The target is a YdhG-like domain-containing protein from Leuconostoc, possibly just one domain of it. Its site is a mostly helical surface that mixes nonpolar side chains with polar and charged ones. The binder is a nanobody (VHH), numbered sequentially along its chain rather than by an antibody scheme.

Target sequence: MTPARNFEAYFDDHEIPAQHLAQMQLVRQYVHEIYPAITERVAYAMPGFYPVEGKKATETLLFIMAQKNWLGIYAMPTFNATYQEFLAAEGLQTGKGSIQVPYDYPADKLRQLIGKIILENLRHFDFQVPESVLPFA

Starting nanobody: QVQLQESGGGLVQPGGSLRLSCAASGDVSSLLYMGWYRQSPGKQRELVATILRSGRTAHVYSVKGRFTISRENAKNAWYLQMNSLKPEDTGVYYCHAMDRSKRNSWGQGTQVTVSS

Modelled complex:
């Protein structure tokens, strides 16, 4: 089994149900609105979003992945540790750097979550925070 | 660079139907995917339906079974057939496209109002 080479190949995978695909495309659009300079790249068989081209595969702002029962977001261990109380208050199950987002999670809350992840991981990598990201501070 | 123009919005009673149209012009061969978003006052713009380059479609849960996105490649157009409309479907509907350079294109929006 060959991993998808790019976002289009990943999203054409027939094993992703159409309703799950809709939420992943919404995340994709929110990322591009919040951080217009974002670079899309598949790594570790997951759609990833990077602050610039040429980063190491591990230096992502976030990955998304389809799971059987939820949208998986890998937000990095540092984000999960910093926002532990926020994630708990939202009822989101988490691993070390992963977040399990229900496929019916409200779009407004999803946008806020994505914005917070981008902001904190830009700071983690010492990137300048664009004006479009600042509202999520 | 792609320019998008919506049409087909209007006022309709609950249970009614509308068909939105989006006409695309410019560098349409560069598009990766296209679709429809909507925005109610005070809320974020949210996806309604999308068509990938491959032709695969996806609809958000709240409109599944009632709305159908379709595409007519010969006319560089895509459509949103909206049936069984509800007051909560009220909002401004935007057609959307993403190109190979990851640039977004948005229409100006068309108002859909579902009210008695």
């Amino acid at each position: 089994m060959t991993p998808a080479r790019n976002f289009e190949a990943y999203f054409d995978d027939h094993e992703i149900p159409a309703q799950h695909l809709a939420q992943m495309q919404l995340v994709r659009q929110y990322v591009h609105e919040i951080y217009p300079a974002i670079t899309e790249r598949v790594a570790y068989a997951m759609p990833g979003f990077y602050p610039v081209e040429g980063k190491k595969a591990t230096e992502t702002l976030l990955f998304i992945m389809a799971q059987k029962n939820w949208l998986g977001i890998y937000a990095m261990p540092t984000f999960n540790a910093t926002y532990q109380e926020f994630l708990a208050a939202e009822g989101l199950q988490t691993g070390k750097g992963s977040i399990q987002v229900p496929y019916d999670y409200p779009a407004d809350k999803l946008r806020q979550l994505i914005g917070k992840i981008i902001l904190e991981n830009l700071r983690h990598f010492d990137f300048q925070v664009p004006e479009s990201v600042l509202p999520f501070a | 660079q792609v320019q998008l123009q919506e049409s087909g919005g209007g006022l309709v009673q609950p249970g009614g139907s509308l068909r939105l149209s989006c006409a695309a012009s410019g560098d349409v061969s560069s598009l990766l995917y296209m679709g429809w978003y909507r925005q109610s006052p005070g809320k974020q713009r949210e996806l309604v339906a999308t068509i990938l380059r491959s032709g695969r479609t996806a609809h958000v849960y709240s409109v599944k079974g009632r709305f159908t996105i379709s595409r007519e490649n010969a006319k560089n157009a895509w459509y949103l057939q909206m049936n069984s409309l509800k007051p909560e479907d009220t909002g401004v509907y935007y057609c959307h496209a993403m190109d190979r350079s990851k640039r977004n294109s948005w229409g100006q929006g068309t108002q859909v109002t579902v009210s008695s």

All structures and outcomes here come from computation, not experiment. Each trial makes one or more swaps in the template, meaning the best nanobody so far.

## Trial 1

Do p.Leu52Ile, p.Met98Val and p.Asn104Asp together improve or worsen binding?

Result: They are predicted to worsen it greatly. In the template, CDR2 residue Leu52 rests against target Phe11 and Leu21. In CDR3, Met98 meets target His32 and Asn104 hydrogen-bonds to target Gln29. The variant has no reliable pose, so the effects of its branched side chains and new negative charge cannot be separated.

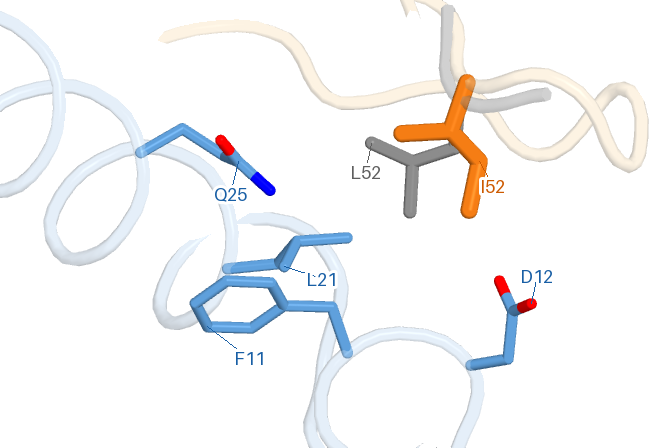
The p.Leu52Ile swap is overlaid on the template's pose near Phe11 and Leu21, with the old side chain gray, the new one orange and target residues blue. Only one of the repeated predictions is pictured each time, with dashes for its possible hydrogen bonds; the text follows the consensus of the predictions, so the two can differ.

## Trial 2

Should the variant with p.Tyr33Ser and p.Asn104Gln bind worse than the template?

Result: No, it is predicted to bind better, and it becomes the template. In CDR1, Tyr33 lies against target Arg28, whereas Ser33 finds no lasting partner. Gln104 keeps an amide on a longer arm, packing against target Gln29 and hydrogen-bonding to its backbone.

Elsewhere, binder Tyr37 gains a hydrogen bond to Gln29, and binder Thr50 and Leu52 meet target Gln25, while some framework contacts with target Tyr30, Asp108 and Arg111 disappear. The nanobody may settle differently, but neither swap can be credited alone.

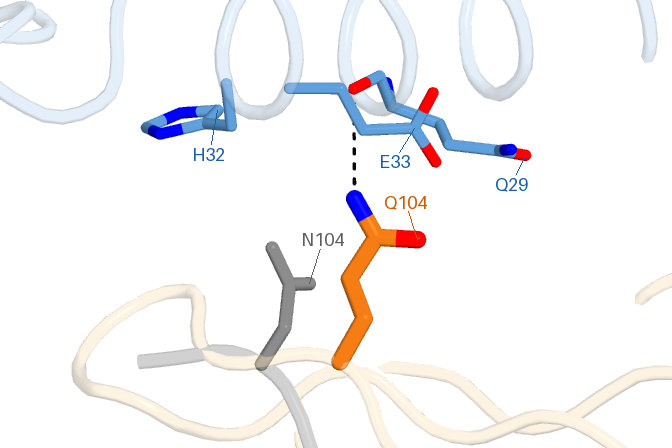
The p.Asn104Gln swap is shown with target Gln29, His32 and Glu33.

## Trial 3

Would p.Thr50Ser, p.Leu52Arg and p.Gln104Tyr compromise the nanobody's hold?

Result: Yes, the predicted hold is far weaker. The swaps trim a methyl group beside target Gln25, introduce charge beside target Phe11, and replace the amide that bonds to target Gln29. Any of these might be costly, but the variant's placement is too uncertain to tell.

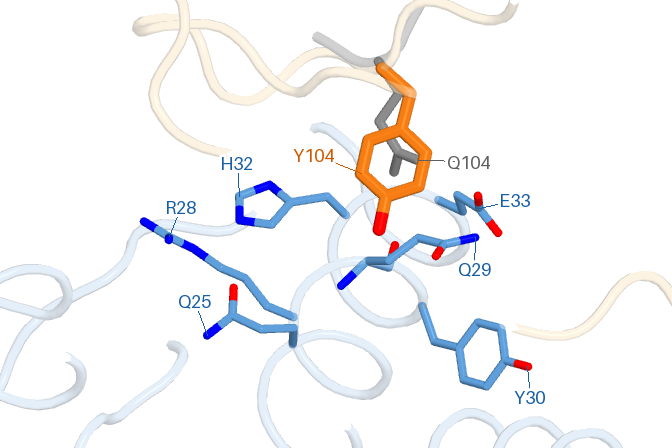
The p.Gln104Tyr swap is overlaid on the template's pose near target Arg28, Gln29 and His32.

## Trial 4

Does p.Leu52Tyr alone help or harm binding?

Result: It is predicted to harm it greatly. Leu52 touches target Phe11 and Gln25, while Tyr52 keeps only Phe11. Binder Thr50 also loses Gln25, binder Lys102 loses target His32, and binder Arg56 loses its hydrogen bond to the Phe11 backbone. The large, rigid ring probably fits this space poorly and unsettles other contacts.

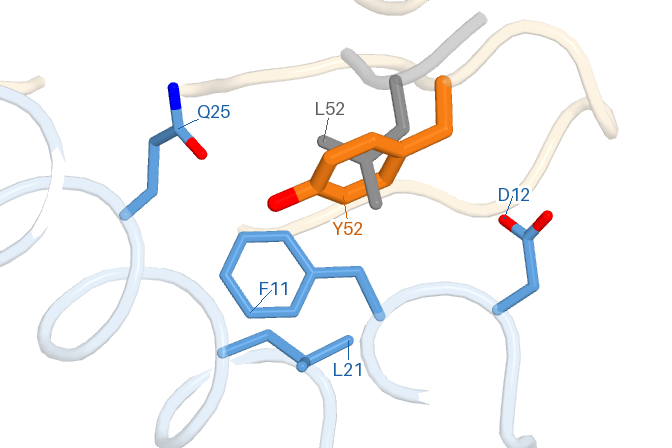
The p.Leu52Tyr swap is shown with target Phe11, Leu21 and Gln25.

## Trial 5

Is a variant combining p.Ser33Ala, p.Leu52Tyr and p.Thr57Val expected to bind less well than the template?

Result: Yes, far less well in the model, which cannot place it dependably. Ser33 has no stable partner in the template, and Thr57 only grazes target Ala18 and Leu21. Removing their hydroxyl groups does not rescue Tyr52, which is already costly alone.

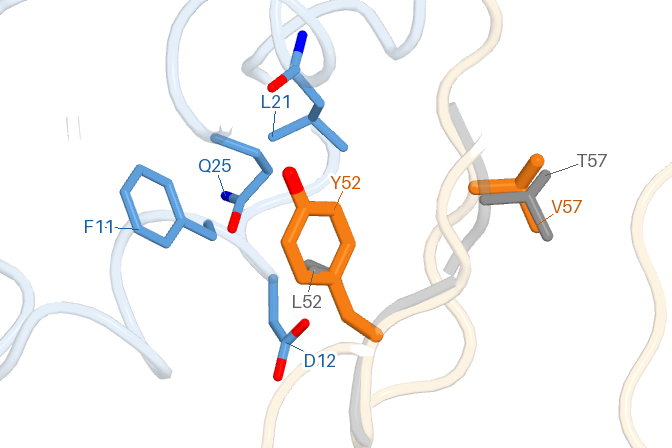
The p.Leu52Tyr and p.Thr57Val swaps are overlaid on the template's pose near target Phe11 and Leu21.

## Trial 6

Would p.Met98Leu, p.Lys102Val and p.Gln104Ile loosen the hold on the target?

Result: Yes, a large loss is predicted. In the template, Met98 packs against target Arg28, Lys102 forms a salt bridge with target Glu40, and Gln104 bonds to the backbone of target Gln29. No credible pose emerges, but purely hydrocarbon side chains could make neither polar interaction, which may explain the loss.

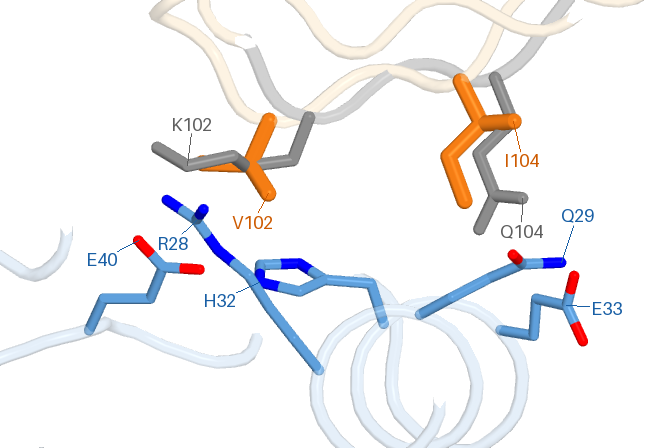
The p.Lys102Val and p.Gln104Ile swaps are shown with target Arg28, Gln29 and Glu40.

## Trial 7

Does p.Leu52Met strengthen or weaken binding?

Result: It is predicted to weaken it. Met52 keeps leucine's contacts with target Phe11 and Gln25 and also reaches target Leu21, so the contacts do not explain the loss. Leucine's compact, branched shape may simply fit better than a flexible chain.

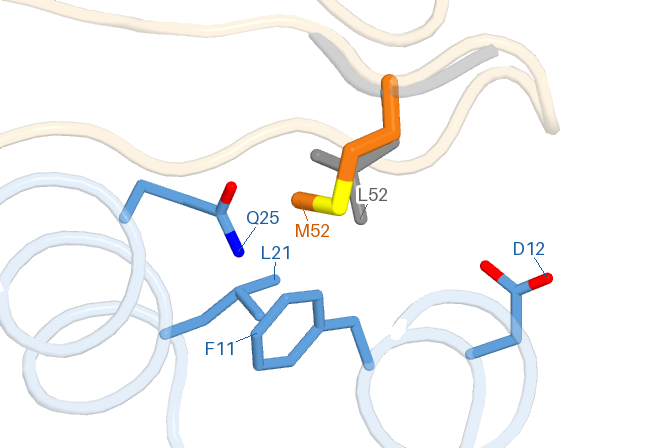
The p.Leu52Met swap is shown with target Phe11, Leu21 and Gln25.

## Trial 8

Should the p.Leu52Ile and p.Arg56His variant fall below the template?

Result: Yes, its predicted binding is far worse, and its pose is unresolved. In CDR2, Arg56 hydrogen-bonds to the backbone of target Phe11, Asp13 and Ile16. Histidine is shorter and mostly uncharged, so it may miss those carbonyl oxygens. Isoleucine's different branching beside Phe11 could also contribute.

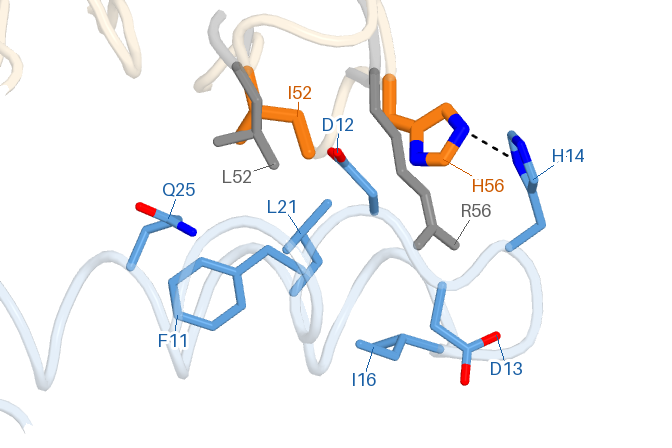
The p.Arg56His and p.Leu52Ile swaps are shown with target Phe11, Asp13, Ile16 and Leu21.

## Trial 9

Are p.Arg56Trp and p.Gln104Glu likely to undermine the nanobody's grip?

Result: Yes, the modelled grip is much weaker, with no trustworthy pose. Tryptophan lacks arginine's charge and flexible reach toward the target backbone. Glutamate, unlike the template's Gln104, cannot donate a hydrogen bond to the backbone of target Gln29. Either change could be responsible.

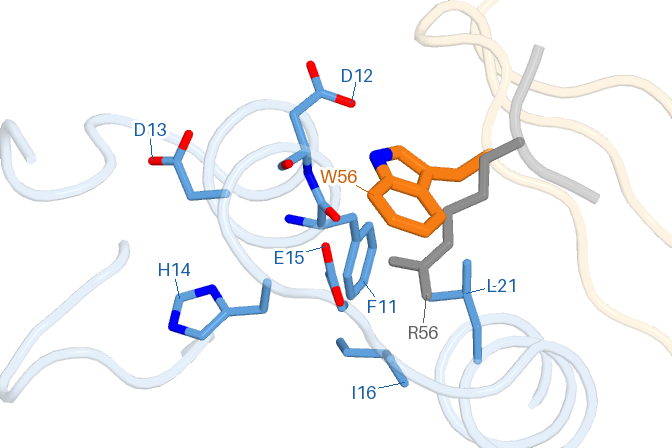
The p.Arg56Trp swap is shown with target Phe11, Asp13, His14 and Ile16.

## Trial 10

Does pairing p.Leu52Gly with p.Arg56Ser tighten or loosen the hold on the target?

Result: It is predicted to loosen it greatly. Glycine removes the side chain that covers target Phe11, and serine is probably too short for the backbone bonds that Arg56 makes nearby. No convincing pose is available to show which matters more.

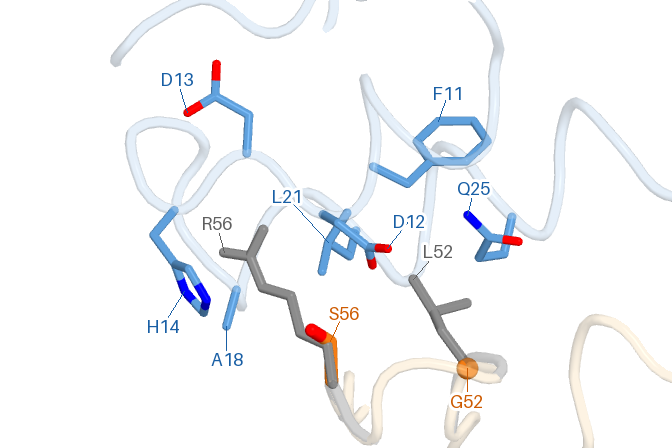
The p.Arg56Ser and p.Leu52Gly swaps are overlaid on the template's pose near target Phe11, Asp13 and Leu21.

## Trial 11

Would a nanobody with p.Thr50Val and p.Leu52Pro bind worse than the template?

Result: Yes, it is expected to bind far worse. Both original residues touch target Gln25. Valine removes a hydroxyl beside that polar partner, and proline may distort CDR2 while covering less of target Phe11. These remain inferences, since the variant cannot be positioned with confidence.

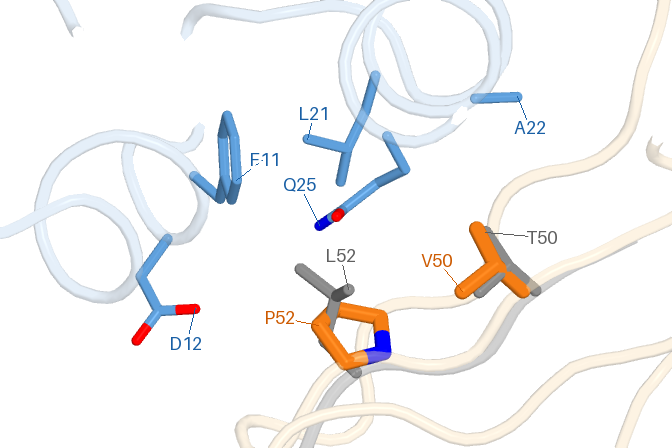
The p.Leu52Pro and p.Thr50Val swaps are shown with target Phe11, Leu21 and Gln25.

## Trial 12

Would p.Arg56Lys compromise the hold on the target?

Result: No, the hold is predicted to tighten, and this variant becomes the template. Where arginine bonds to the backbone of target Phe11, Asp13 and Ile16, lysine bonds to that of Phe11, Asp12 and His14, still lying against target Leu21. Binder Leu52 regains Leu21, and binder His59 forms a backbone-to-backbone hydrogen bond with target Ala18. Lysine keeps the positive charge, and its smaller tip may let CDR2 sit more snugly.

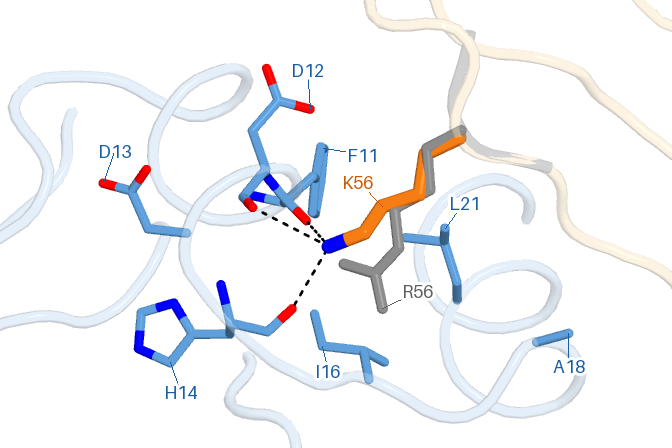
The p.Arg56Lys swap is shown with target Phe11, Asp12, His14 and Leu21.

## Trial 13

Do p.Ser54Tyr, p.Lys102Phe and p.Gln104Glu improve or worsen binding?

Result: They are predicted to worsen it greatly, and the pose is uncertain. In the template, Ser54 hydrogen-bonds to target Asp12, Lys102 pairs with target Glu40, and Gln104 bonds to the backbone of target Gln29. Bulky rings and an acid plausibly disrupt these interactions, though no swap is isolated.

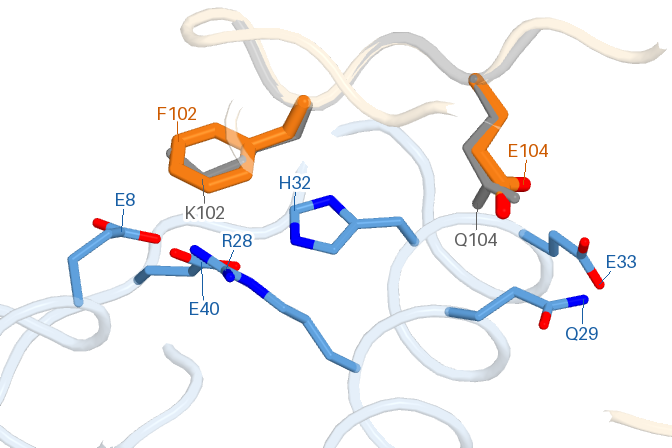
The p.Lys102Phe and p.Gln104Glu swaps are overlaid on the template's pose near target Arg28, Gln29 and Glu40.

## Trial 14

Should the variant with p.Ala58Gly, p.Met98Phe and p.Lys102Ser bind worse than the template?

Result: No, it is predicted to bind better, and all three swaps carry forward. Phe98 keeps methionine's contact with target Arg28 and adds His32, both of which offer flat groups that suit an aromatic ring. Ser102 trades the salt bridge with target Glu40 for a hydrogen bond and removes a positive charge near Arg28, possibly easing repulsion. Gly58 only brushes target Leu21 and Ala22, where alanine packs.

Binder Ser33 now hydrogen-bonds to target Glu8 and Gln25, although other contacts lapse, including the hydrogen bond from binder Tyr37 to target Gln29. The gain belongs to the combination.

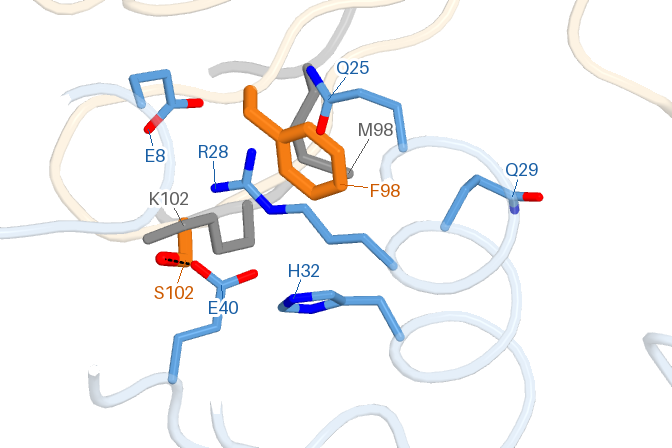
The p.Lys102Ser and p.Met98Phe swaps are shown with target Arg28, His32 and Glu40.

## Trial 15

Would p.Leu52Val, p.Phe98Leu and p.Ser102Thr weaken the nanobody's hold?

Result: Yes, a weaker hold is predicted. Val52 keeps target Phe11 and Leu21 and adds Gln25. Leu98 keeps target Arg28 but loses His32, while Thr102 touches His32 and Glu40 without serine's hydrogen bond to Glu40. Binder Ser33 also lets go of target Glu8. These losses may outweigh the added packing.

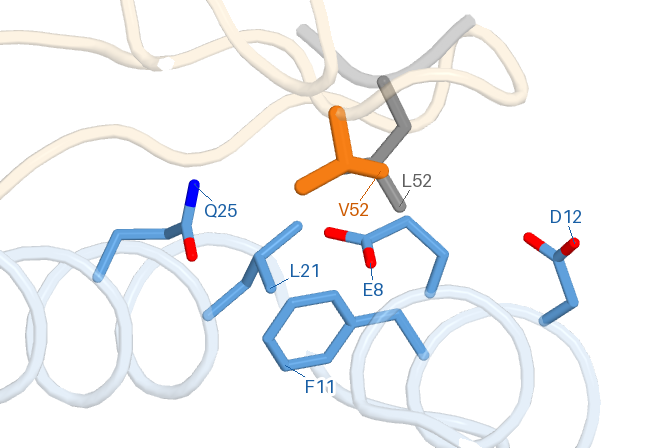
The p.Leu52Val swap is shown with target Phe11, Leu21 and Gln25.

## Trial 16

Do p.Leu32Asn and p.Phe98Leu raise or lower affinity?

Result: They lower the predicted affinity. In CDR1, Asn32 packs against target Glu8 as leucine does. Leu98 again misses target His32, and binder Ser33 again loses Glu8. Binder His59 gains packing on target Ala18 and Gln19, but binder Gln44 loses its hydrogen bond to target Arg111. The recurring losses suggest that the ring at position 98 matters, although p.Phe98Leu is never tested alone.

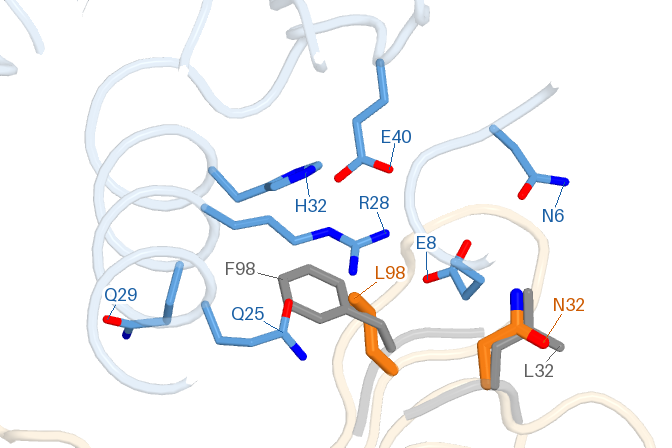
The p.Phe98Leu and p.Leu32Asn swaps are shown with target Glu8, Arg28 and His32.

## Trial 17

Is the variant with p.Leu52Asp, p.His59Leu and p.Phe98Gln expected to bind worse than the template?

Result: Yes, far worse in the model, with no dependable pose. Aspartate brings charge to the nonpolar patch at target Phe11 and Leu21, and glutamine removes the ring against target Arg28 and His32. His59 bonds to target Ala18 through its backbone, which leucine could in principle still do. The individual costs are unknown.

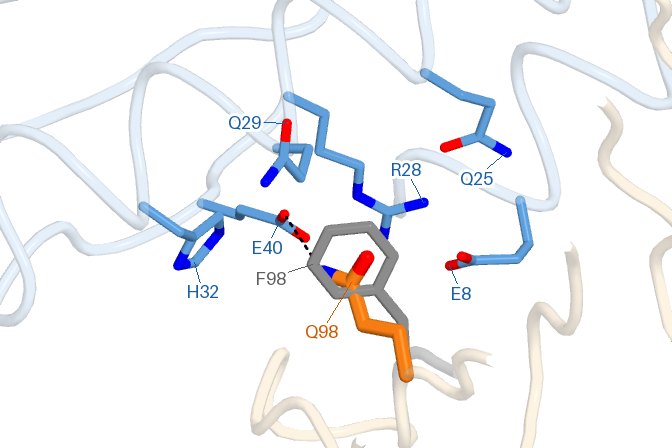
The p.Phe98Gln swap is shown with target Arg28, His32 and Glu40.

## What this target wants

The best design comes from trial 14. It carries p.Tyr33Ser, p.Arg56Lys, p.Ala58Gly, p.Met98Phe, p.Lys102Ser and p.Asn104Gln, has a confidently modelled interface, and is predicted to bind far better than the starting nanobody.

Final nanobody: QVQLQESGGGLVQPGGSLRLSCAASGDVSSLLSMGWYRQSPGKQRELVATILRSGKTGHVYSVKGRFTISRENAKNAWYLQMNSLKPEDTGVYYCHAFDRSSRQSWGQGTQVTVSS

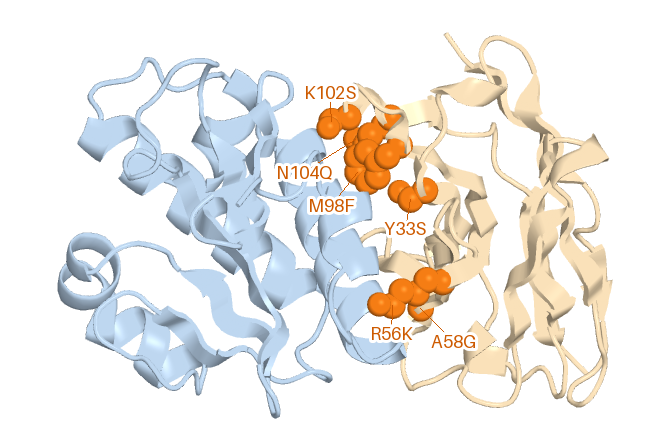
The whole final complex shows the target in pale blue, the binder in pale orange and side chains that differ from the start as orange spheres.

The predictions favor leucine at binder position 52, against target Phe11 and Leu21, and lysine at 56, reaching the nearby target backbone. These preferences have the firmest support because they rest on single swaps.

Evidence from combinations favors an aromatic ring at 98, against target Arg28 and His32, and small hydroxyl-bearing residues at 33 and 102, for target Glu8, Gln25 and Glu40. Gly58 and Gln104 also arrive in favorable combinations, but neither makes a firm contact in the final model.

Unchanged binder residues complete the interface. Thr50 and Ser54 hydrogen-bond to target Gln25 and Asp12, and the His59 backbone bonds to target Ala18. In the framework, Leu47 covers target Ala22 and Leu26, Tyr37 and Trp106 meet target Gln29, and Gln44 meets target Asp108 and Arg111.

The predictions disfavor replacing Leu52, even with another nonpolar residue. They also disfavor, though only in combinations, losing the positive charge at 56, putting nonpolar side chains at 102, and placing acidic or hydrophobic ones at 104.